# Antibody Fv variants against a bacterial DUF1214 domain-containing protein

Target, DUF1214 domain-containing protein: MLFINVTPEHNDGTTPHRLRVADVPVDGFWSISVYNAEGYFEANPHGGYSLNNLTPQPEPDAAVQIVFGASSSQPNWRHIAPGWNDTVRLYLPRAEVLEGLWRFPPATPVES

Starting Fv: VH: EVQLQESGPSLVKPSQTLSLTCSVTGDSITSVAWSWIRKFPGNKLEYMGYIYNSGNTNYHPSLKSRISITRDTSKNQYYLQLNSVTTEDTATYYCASAAGRVWGAGTTVTVSS VL: DIVLTQSPATLSVTPGDSVSLSCRASQSIGNYLHWYQQKSHESPRLLIKYATQSMSGIPSRFSGSGSGTDFTLSINSVETEDFGMYFCQQVRSFPYTFGGGTKLEIK

Predicted starting complex, target first:
């Protein structure tokens, strides 16, 4: 398993982010987890801690869109707190991942 | 510029453990993945395994019971251990980036009584 | 394991000739095929990645083609520095196996 931890620049806990990923080059599966600044899940009434490619609500083109913050009613919503970061785990990654040619997309801020 | 250099003994006795070091300069060993590859007499190449940036490893199935690839990030080095060697483990051992873009010079290890 | 069969084992040519080296996979590997050159007393050098993509600094006389199970490395107008061993490697499924090599030698 390969992992990638990302701390977004604008991780204030109030700026929503999103990412969209398709055709992840793994022979296994992938997951993404969101942590608070201390490295733990941040408790909340709706959960929204982790997602993998076995549970997402896919877009029509087989891509997965993941939203960070904003309304917890959005599909594939992840809870964020001040100082949040995410970890992507790739199981049985293919050669282009090992080469650095393909990278899991980072979460980027959503303009309102 | 990225450079890799193998070091370790050139002679190992059967049943002993072969231990090699790869020293990496010009890049961090935590960047992606780093591998060990060996070339047997007769020009046959074998991809022995690699270590991810996480520290997790993936090993050739025929070696899984006796291979270990580890790292020391503070020294920017990664290591090969091959237990219980036989004369069939005589080869030139290369460290390389997992993508095969950069290779060490290679070190020849002979397994003999 | 995926087996790669390289042919011919030895290819004897005169500088200026154009040659093709074959690599066949025991099952489909898509474009997950790399080509290496290894000269005497040197480490392998990656020439072509993903069947067709030339590495930076590789002379344009080298090109790769093929997909699936049948792959070719072509050298247009062989030069004296090209003599040595050539290996293919599949990178589709671990373990990332190598072919047995083709020796390119002067006639």
């Amino acid at each position: 398993m390969l992992f990638i931890n990302v701390t977004p620049e604008h991780n204030d806990g109030t700026t929503p982010h999103r990412l969209r990923v398709a055709d992840v080059p793994v022979d296994g599966f992938w997951s993404i987890s969101v942590y608070n600044a201390e490295g733990y899940f941040e408790a909340n009434p709706h959960g929204g801690y982790s997602l993998n490619n076995l549970t997402p609500q896919p877009e029509p083109d087989a891509a997965v869109q993941i939203v960070f913050g904003a309304s917890s009613s959005q599909p594939n919503w992840r809870h964020i707190a001040p100082g949040w970061n995410d970890t992507v785990r790739l199981y049985l990654p293919r050669a282009e991942v090992l080469e650095g040619l393909w990278r899991f997309p980072p979460a980027t801020p959503v303009e309102s | 510029e990225v450079q890799l250099q193998e070091s370790g003994p050139s002679l190992v006795k059967p049943s002993q453990t072969l231990s090699l070091t790869c020293s990496v300069t010009g890049d961090s060993i935590t960047s992606v993945a780093w591998s060990w590859i060996r070339k047997f007499p007769g020009n046959k190449l074998e991809y022995m395994g690699y270590i991810y940036n996480s520290g997790n490893t993936n090993y050739h199935p025929s070696l899984k019971s006796r291979i270990s690839i580890t790292r020391d990030t503070s020294k920017n080095q990664y290591y090969l251990q091959l237990n219980s060697v036989t004369t069939e483990d005589t080869a030139t051992y290369y460290c390389a980036s997992a993508a095969g873009r950069v290779w060490g010079a290679g070190t020849t290890v002979t397994v003999s009584s | 394991d995926i087996v790669l069969t390289q042919s011919p084992a030895t290819l004897s040519v005169t500088p200026g000739d154009s040659v093709s080296l074959s690599c066949r996979a025991s099952q489909s590997i898509g474009n997950y095929l790399h080509w290496y050159q290894q000269k005497s007393h040197e480490s392998p050098r990656l020439l072509i990645k993903y069947a067709t993509q030339s590495m930076s600094g590789i002379p344009s006389r080298f090109s790769g083609s093929g997909s699936g199970t049948d792959f070719t490395l072509s050298i247009n107008s062989v030069e004296t520095e090209d003599f040595g061993m050539y290996f293919c490697q599949q990178v589709r499924s671990f373990p990332y196996t190598f072919g047995g090599g083709t020796k390119l030698e002067i006639k």

The site comprised the target's N-terminal M1, strand residues L2 and F3, helical residues A95, E96, L98 and E99, and nearby loop residues including D27, P93, R94 and L101. Binder residues are marked VH or VL and numbered sequentially along each chain; unmarked residues belong to the target. All structures and outcomes were computed, and no affinity was measured.

## The VH loops and the target's N-terminus

The first variant, V to I at VH position 32 and S to D at VH 54, was predicted to underperform the starting design by far. No reliable binding pose emerged. VH V32 had only grazed L98 and E99, while VH S54 had hydrogen-bonded to the M1 backbone and touched F3, but these contacts did not explain the drop.

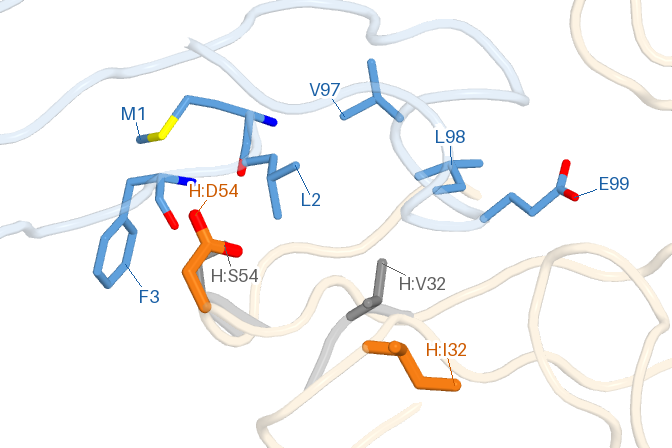
VH V to I at 32 and S to D at 54 near M1, F3, L98 and E99, with old side chains gray, new ones orange and the target blue. Dashes in these pictures mark polar contacts in a single prediction; a bond that most other predictions lack is treated as absent in the text.

Changing Y to M at VH 52 and A to V at VH 99 improved predicted binding, and both mutations were carried forward. Methionine kept the tyrosine's contacts with M1, L2, P93 and L98. Valine reached A95 as well as E99, and VL Y32 also gained A95, suggesting snugger nonpolar packing against the helix.

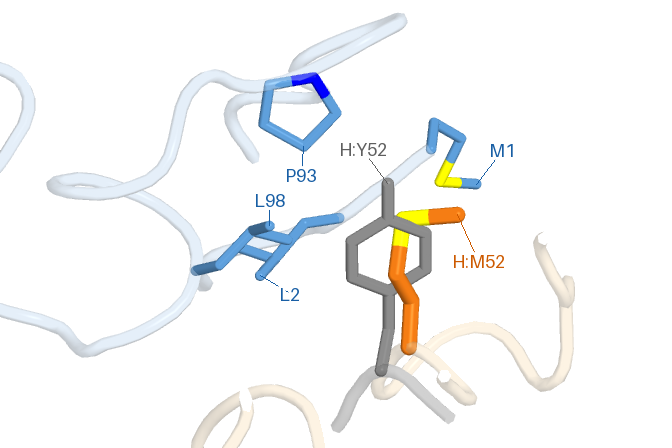
VH Y to M at 52 beside M1, L2, P93 and L98.

Combining V to R at VH 32, A to P at VH 33, S to L at VH 54 and Y to E at VL 50 made the modelled binder hold far less tightly, with no dependable pose. VH A33 had shared a backbone hydrogen bond with L98, and proline cannot donate one. Glutamate may also have been repelled by E96 and E99, both hydrogen-bond partners of VL Y50.

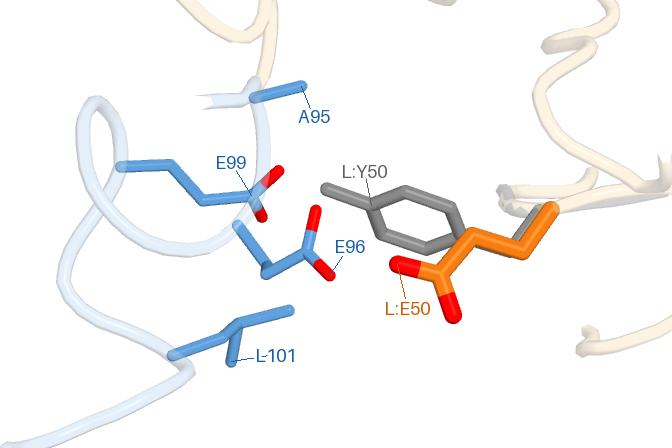
VL Y to E at 50 near A95, E96 and E99.

With S to T at VH 54 and Y to M at VL 96, predicted engagement was severely impaired. No placement was convincing. Threonine retained a hydroxyl but added a branch beside M1 and F3, while methionine removed a ring that had rested on L98; either could have been responsible.

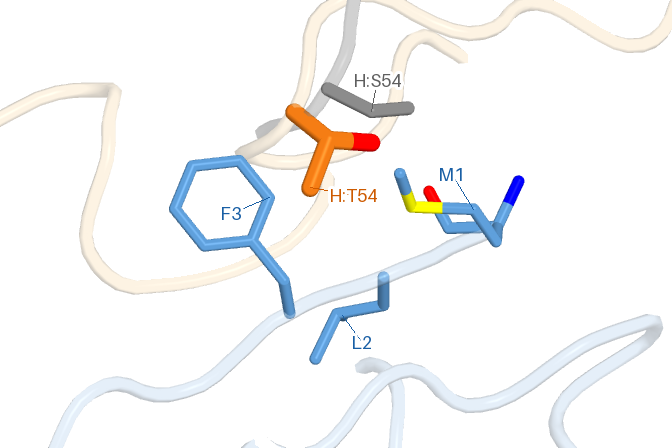
VH S to T at 54 beside M1, L2 and F3.

A variant with four VH mutations, N to G at 53, S to L at 54, N to S at 56 and V to G at 99, was predicted to perform like the best design so far and was not kept. Hydrogen bonds to the F3 and M1 backbones disappeared, as did some packing on A95, and VH 56 remained peripheral. VH L54 still met F3 and VH V32 gained E99, perhaps compensating.

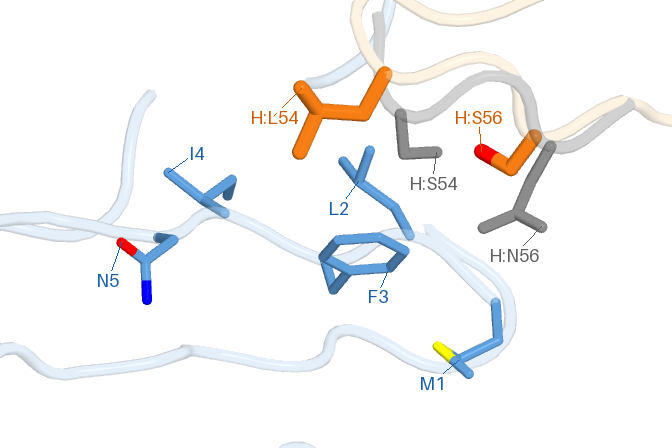
VH S to L at 54 and N to S at 56 near M1, L2 and F3.

## Contacts around L98 and E99

V to I at VH 32 and S to D at VH 54, now joined by K to R at VL 49, improved predicted binding, and all three were adopted. The larger isoleucine settled against E99, and aspartate traded M1 and F3 for L2. Arginine, in the framework, formed a salt bridge with E99 and lay against L101, both of which lysine had only brushed. The same VH pair had fared badly earlier, but VH 52 and 99 had also changed since, so arginine could not take sole credit.

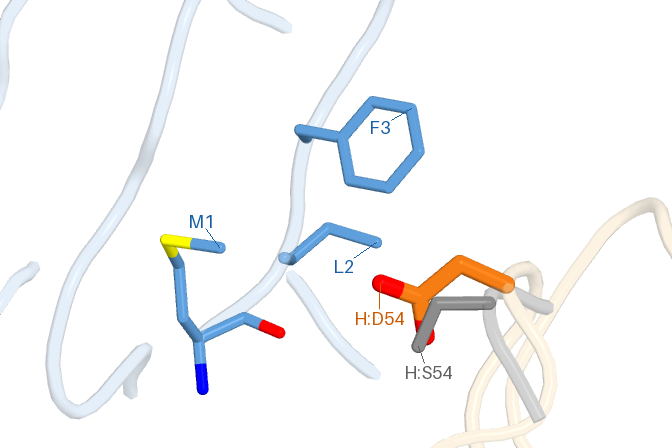
VH S to D at 54 beside M1, L2 and F3.

Introducing Y to A at VH 50, D to A at VH 54 and Y to R at VL 32 greatly loosened the predicted grip, leaving no credible pose. VH Y50 had covered L98, and VH D54 had touched L2. VL Y32 had lain along R94, A95 and E96, hydrogen-bonding to the last. Losing both rings plausibly stripped much of the packing around the helix.

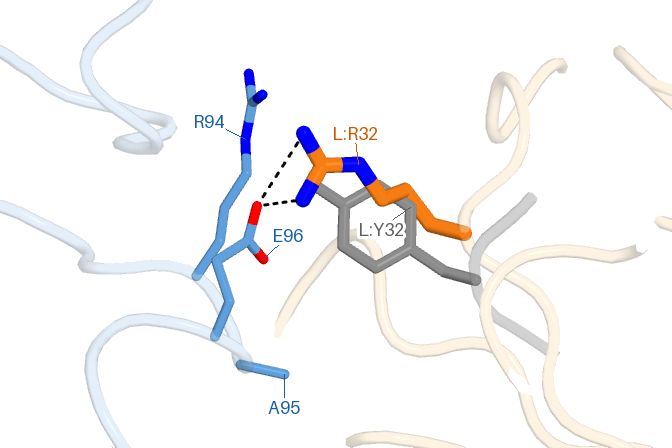
VL Y to R at 32 beside R94, A95 and E96.

With I to L at VH 32, A to W at VH 33, D to W at VH 54 and Y to N at VL 96, modelled engagement was badly impaired. The pose became uncertain. Tryptophan may not have fitted where VH A33 closely approached L98, and asparagine offered that leucine little nonpolar surface.

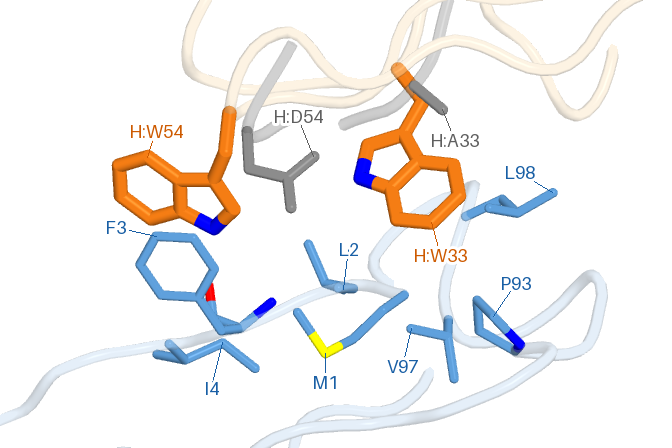
VH D to W at 54 and A to W at 33 near M1, F3, P93 and L98.

The variant with A to Y at VH 33, N to V at VH 56, R to Y at VL 92 and Y to I at VL 96 was predicted to fall far below the best design so far. No trustworthy pose was found. The mutations removed side chains that had salt-bridged D27 (VL R92) and hydrogen-bonded to M1 (VH N56), and again altered two neighbours of L98.

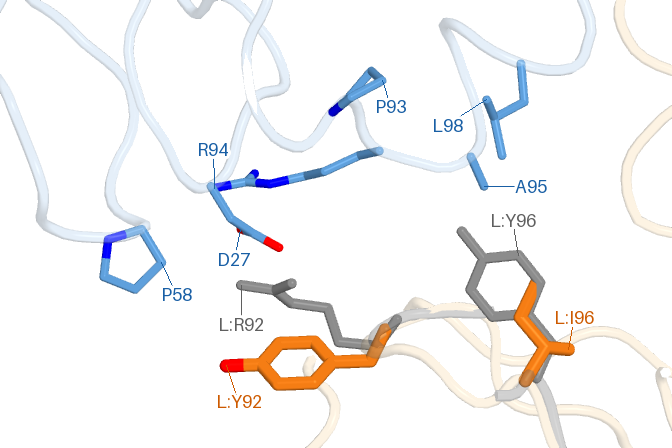
VL R to Y at 92 and Y to I at 96 near D27, R94 and L98.

## CDR-H2, CDR-H3 and the neighbouring VL surface

Changing N to T at VH 56, N to D at VH 58, H to Q at VL 34 and Y to G at VL 50 improved predicted binding, and the whole set was retained. Glycine gave up the tyrosine's hydrogen bonds to E96 and E99, threonine lost the bond to M1, and VH 58 and VL 34 had no stable target contact before or after. However, VH N53 and VH D54 now hydrogen-bonded to the F3 and M1 backbones, respectively. The benefit may therefore have come indirectly, through a reseating of CDR-H2.

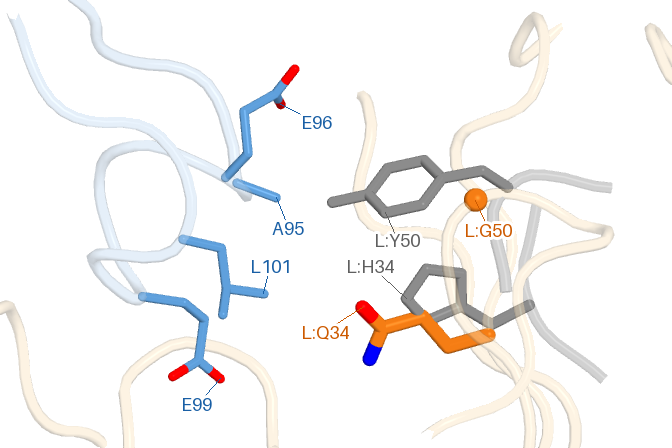
VL Y to G at 50 and H to Q at 34, shown with A95, E96, E99 and L101.

D to N at VH 54 with R to A at VH 101 made the binder hold less tightly in the model. Alanine kept a backbone hydrogen bond to E99 but lost arginine's salt bridge to it and the packing on E99 and L101. Asparagine shifted from M1 and F3 to L2, VH N53 lost its bond to F3, and VH M52 left M1 and P93. Both ends of the site thus appeared weakened.

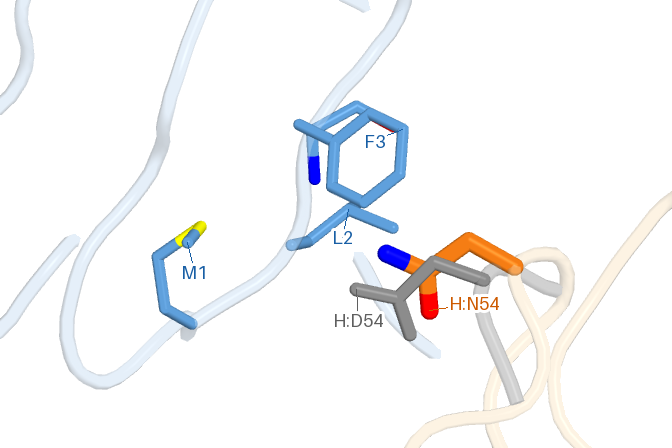
VH D to N at 54 beside M1, L2 and F3.

Three VH mutations, I to R at 32, N to L at 53 and T to Y at 56, strongly impaired predicted engagement. No clear pose remained. Leucine could not reproduce the polar side chain of VH N53 beside the F3 backbone, and the two larger residues may have crowded E99 and M1.

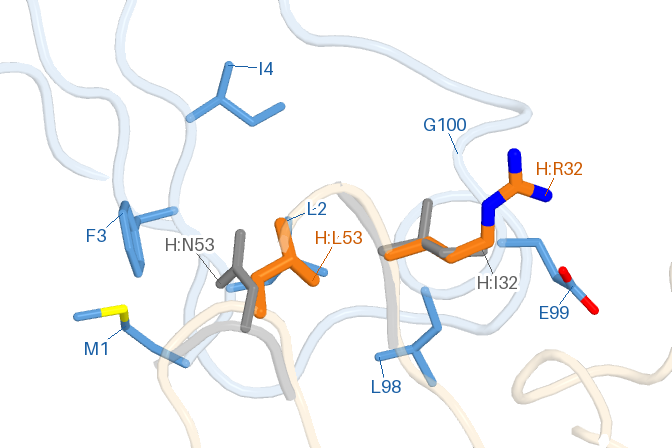
VH N to L at 53 and I to R at 32 near F3, L98 and E99.

The variant with I to M at VH 32 and R to G at VH 101 was predicted to match the best design so far, which stayed in place. Methionine still lay against E99, and glycine kept the backbone hydrogen bond. VL R49 took over the salt bridge to E99, suggesting that either chain could supply the positive charge.

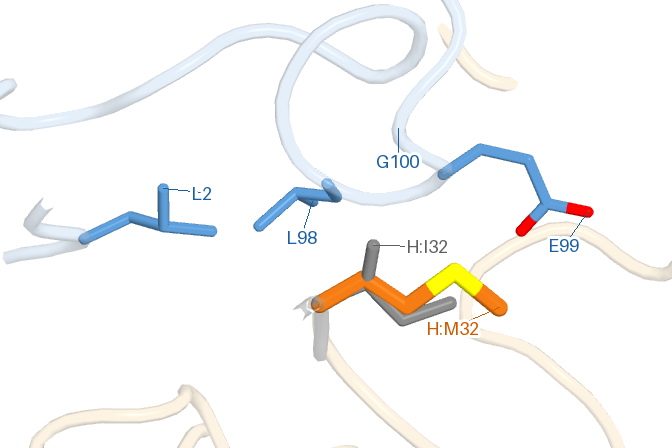
VH I to M at 32 near L98, E99 and G100.

N to T at VH 53, D to Y at VH 54, A to Q at VH 98 and R to Y at VL 92 greatly worsened predicted binding. The model found no secure pose. The mutations touched both CDR-H2 anchors on M1 and F3, enlarged a small residue against L98 and removed the charge partner of D27, so no single cause could be assigned.

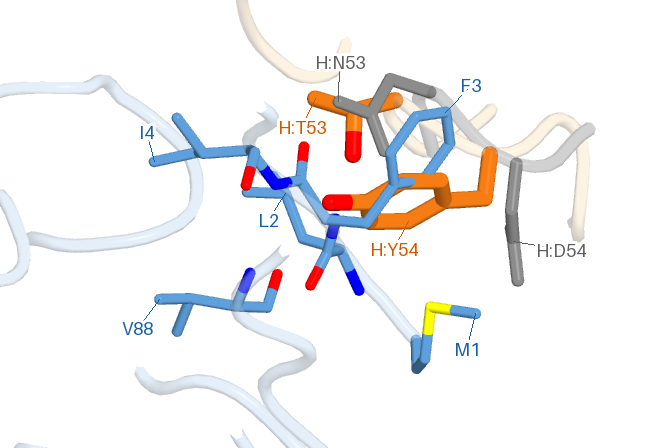
VH D to Y at 54 and N to T at 53 beside M1, L2 and F3.

N to D at VH 53 with Y to A at VL 32 left the modelled binder holding far less tightly, without a reliable pose. Aspartate lacked the amide hydrogen-bond donor that may have engaged the F3 backbone. Alanine could not replace the tyrosine's packing and hydrogen bonds with R94 and E96.

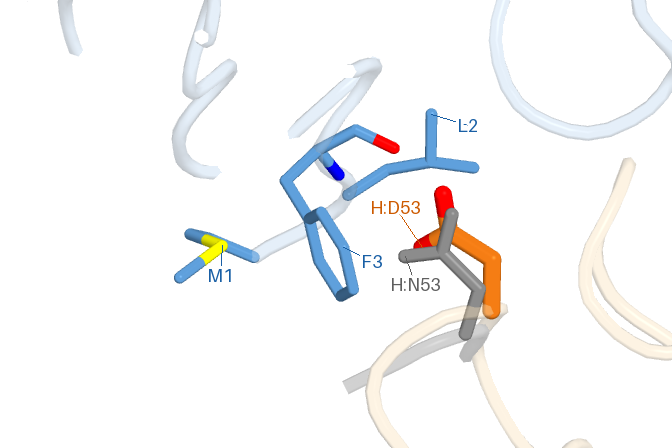
VH N to D at 53 beside M1, L2 and F3.

With A to L at VH 33 and V to Y at VH 99, predicted engagement was sharply impaired. The pose was again unresolved. Both original residues had made backbone hydrogen bonds to the helix, at L98 and E99 respectively, and bulkier side chains probably obstructed that close approach.

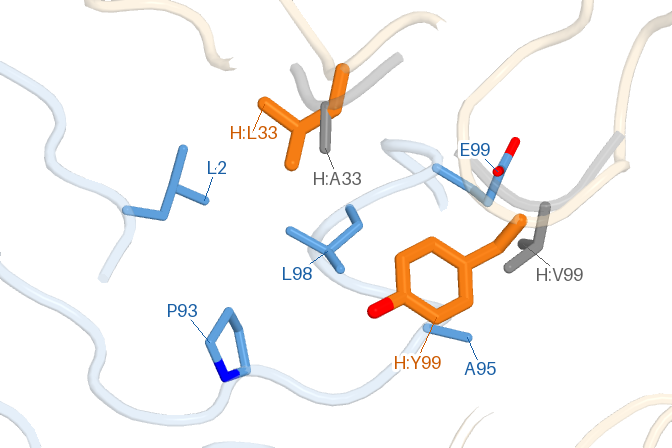
VH V to Y at 99 and A to L at 33 near A95, L98 and E99.

## The resulting interface

The best design overall carried VH I32, M52, D54, T56, D58 and V99 with VL Q34, R49 and G50. It was predicted to bind far better than the starting Fv, with moderate confidence in its interface.

Final Fv: VH: EVQLQESGPSLVKPSQTLSLTCSVTGDSITSIAWSWIRKFPGNKLEYMGYIMNDGTTDYHPSLKSRISITRDTSKNQYYLQLNSVTTEDTATYYCASAVGRVWGAGTTVTVSS VL: DIVLTQSPATLSVTPGDSVSLSCRASQSIGNYLQWYQQKSHESPRLLIRGATQSMSGIPSRFSGSGSGTDFTLSINSVETEDFGMYFCQQVRSFPYTFGGGTKLEIK

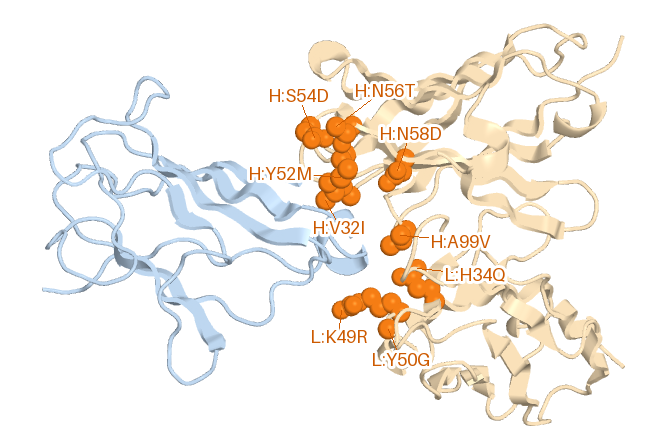
The final complex, with the target pale blue, the binder pale orange and side chains that differ from the start as orange spheres.

The predictions favored a nonpolar enclosure for L98, built from small alanines at VH 33 and 98, tyrosines at VH 50 and VL 96, and methionine at VH 52. They favored medium-sized hydrophobic residues at VH 32 and 99 beside E99, with an arginine from VH 101 or VL 49 meeting its charge. VH N53 and D54 provided polar anchors to the F3 and M1 backbones, although one variant lost both bonds at no net cost. VL Y32 covered R94 and E96, and VL R92 paired with D27, whereas the ring at VL 50 was dispensable.

The modelled outcomes argued against proline or bulk at VH 33, arginine at VH 32, aromatics at VH 54 or 99, glutamate at VL 50, and replacing VL Y32, R92 or Y96. Each of these was tried only alongside other mutations, so the individual penalties remained inferences.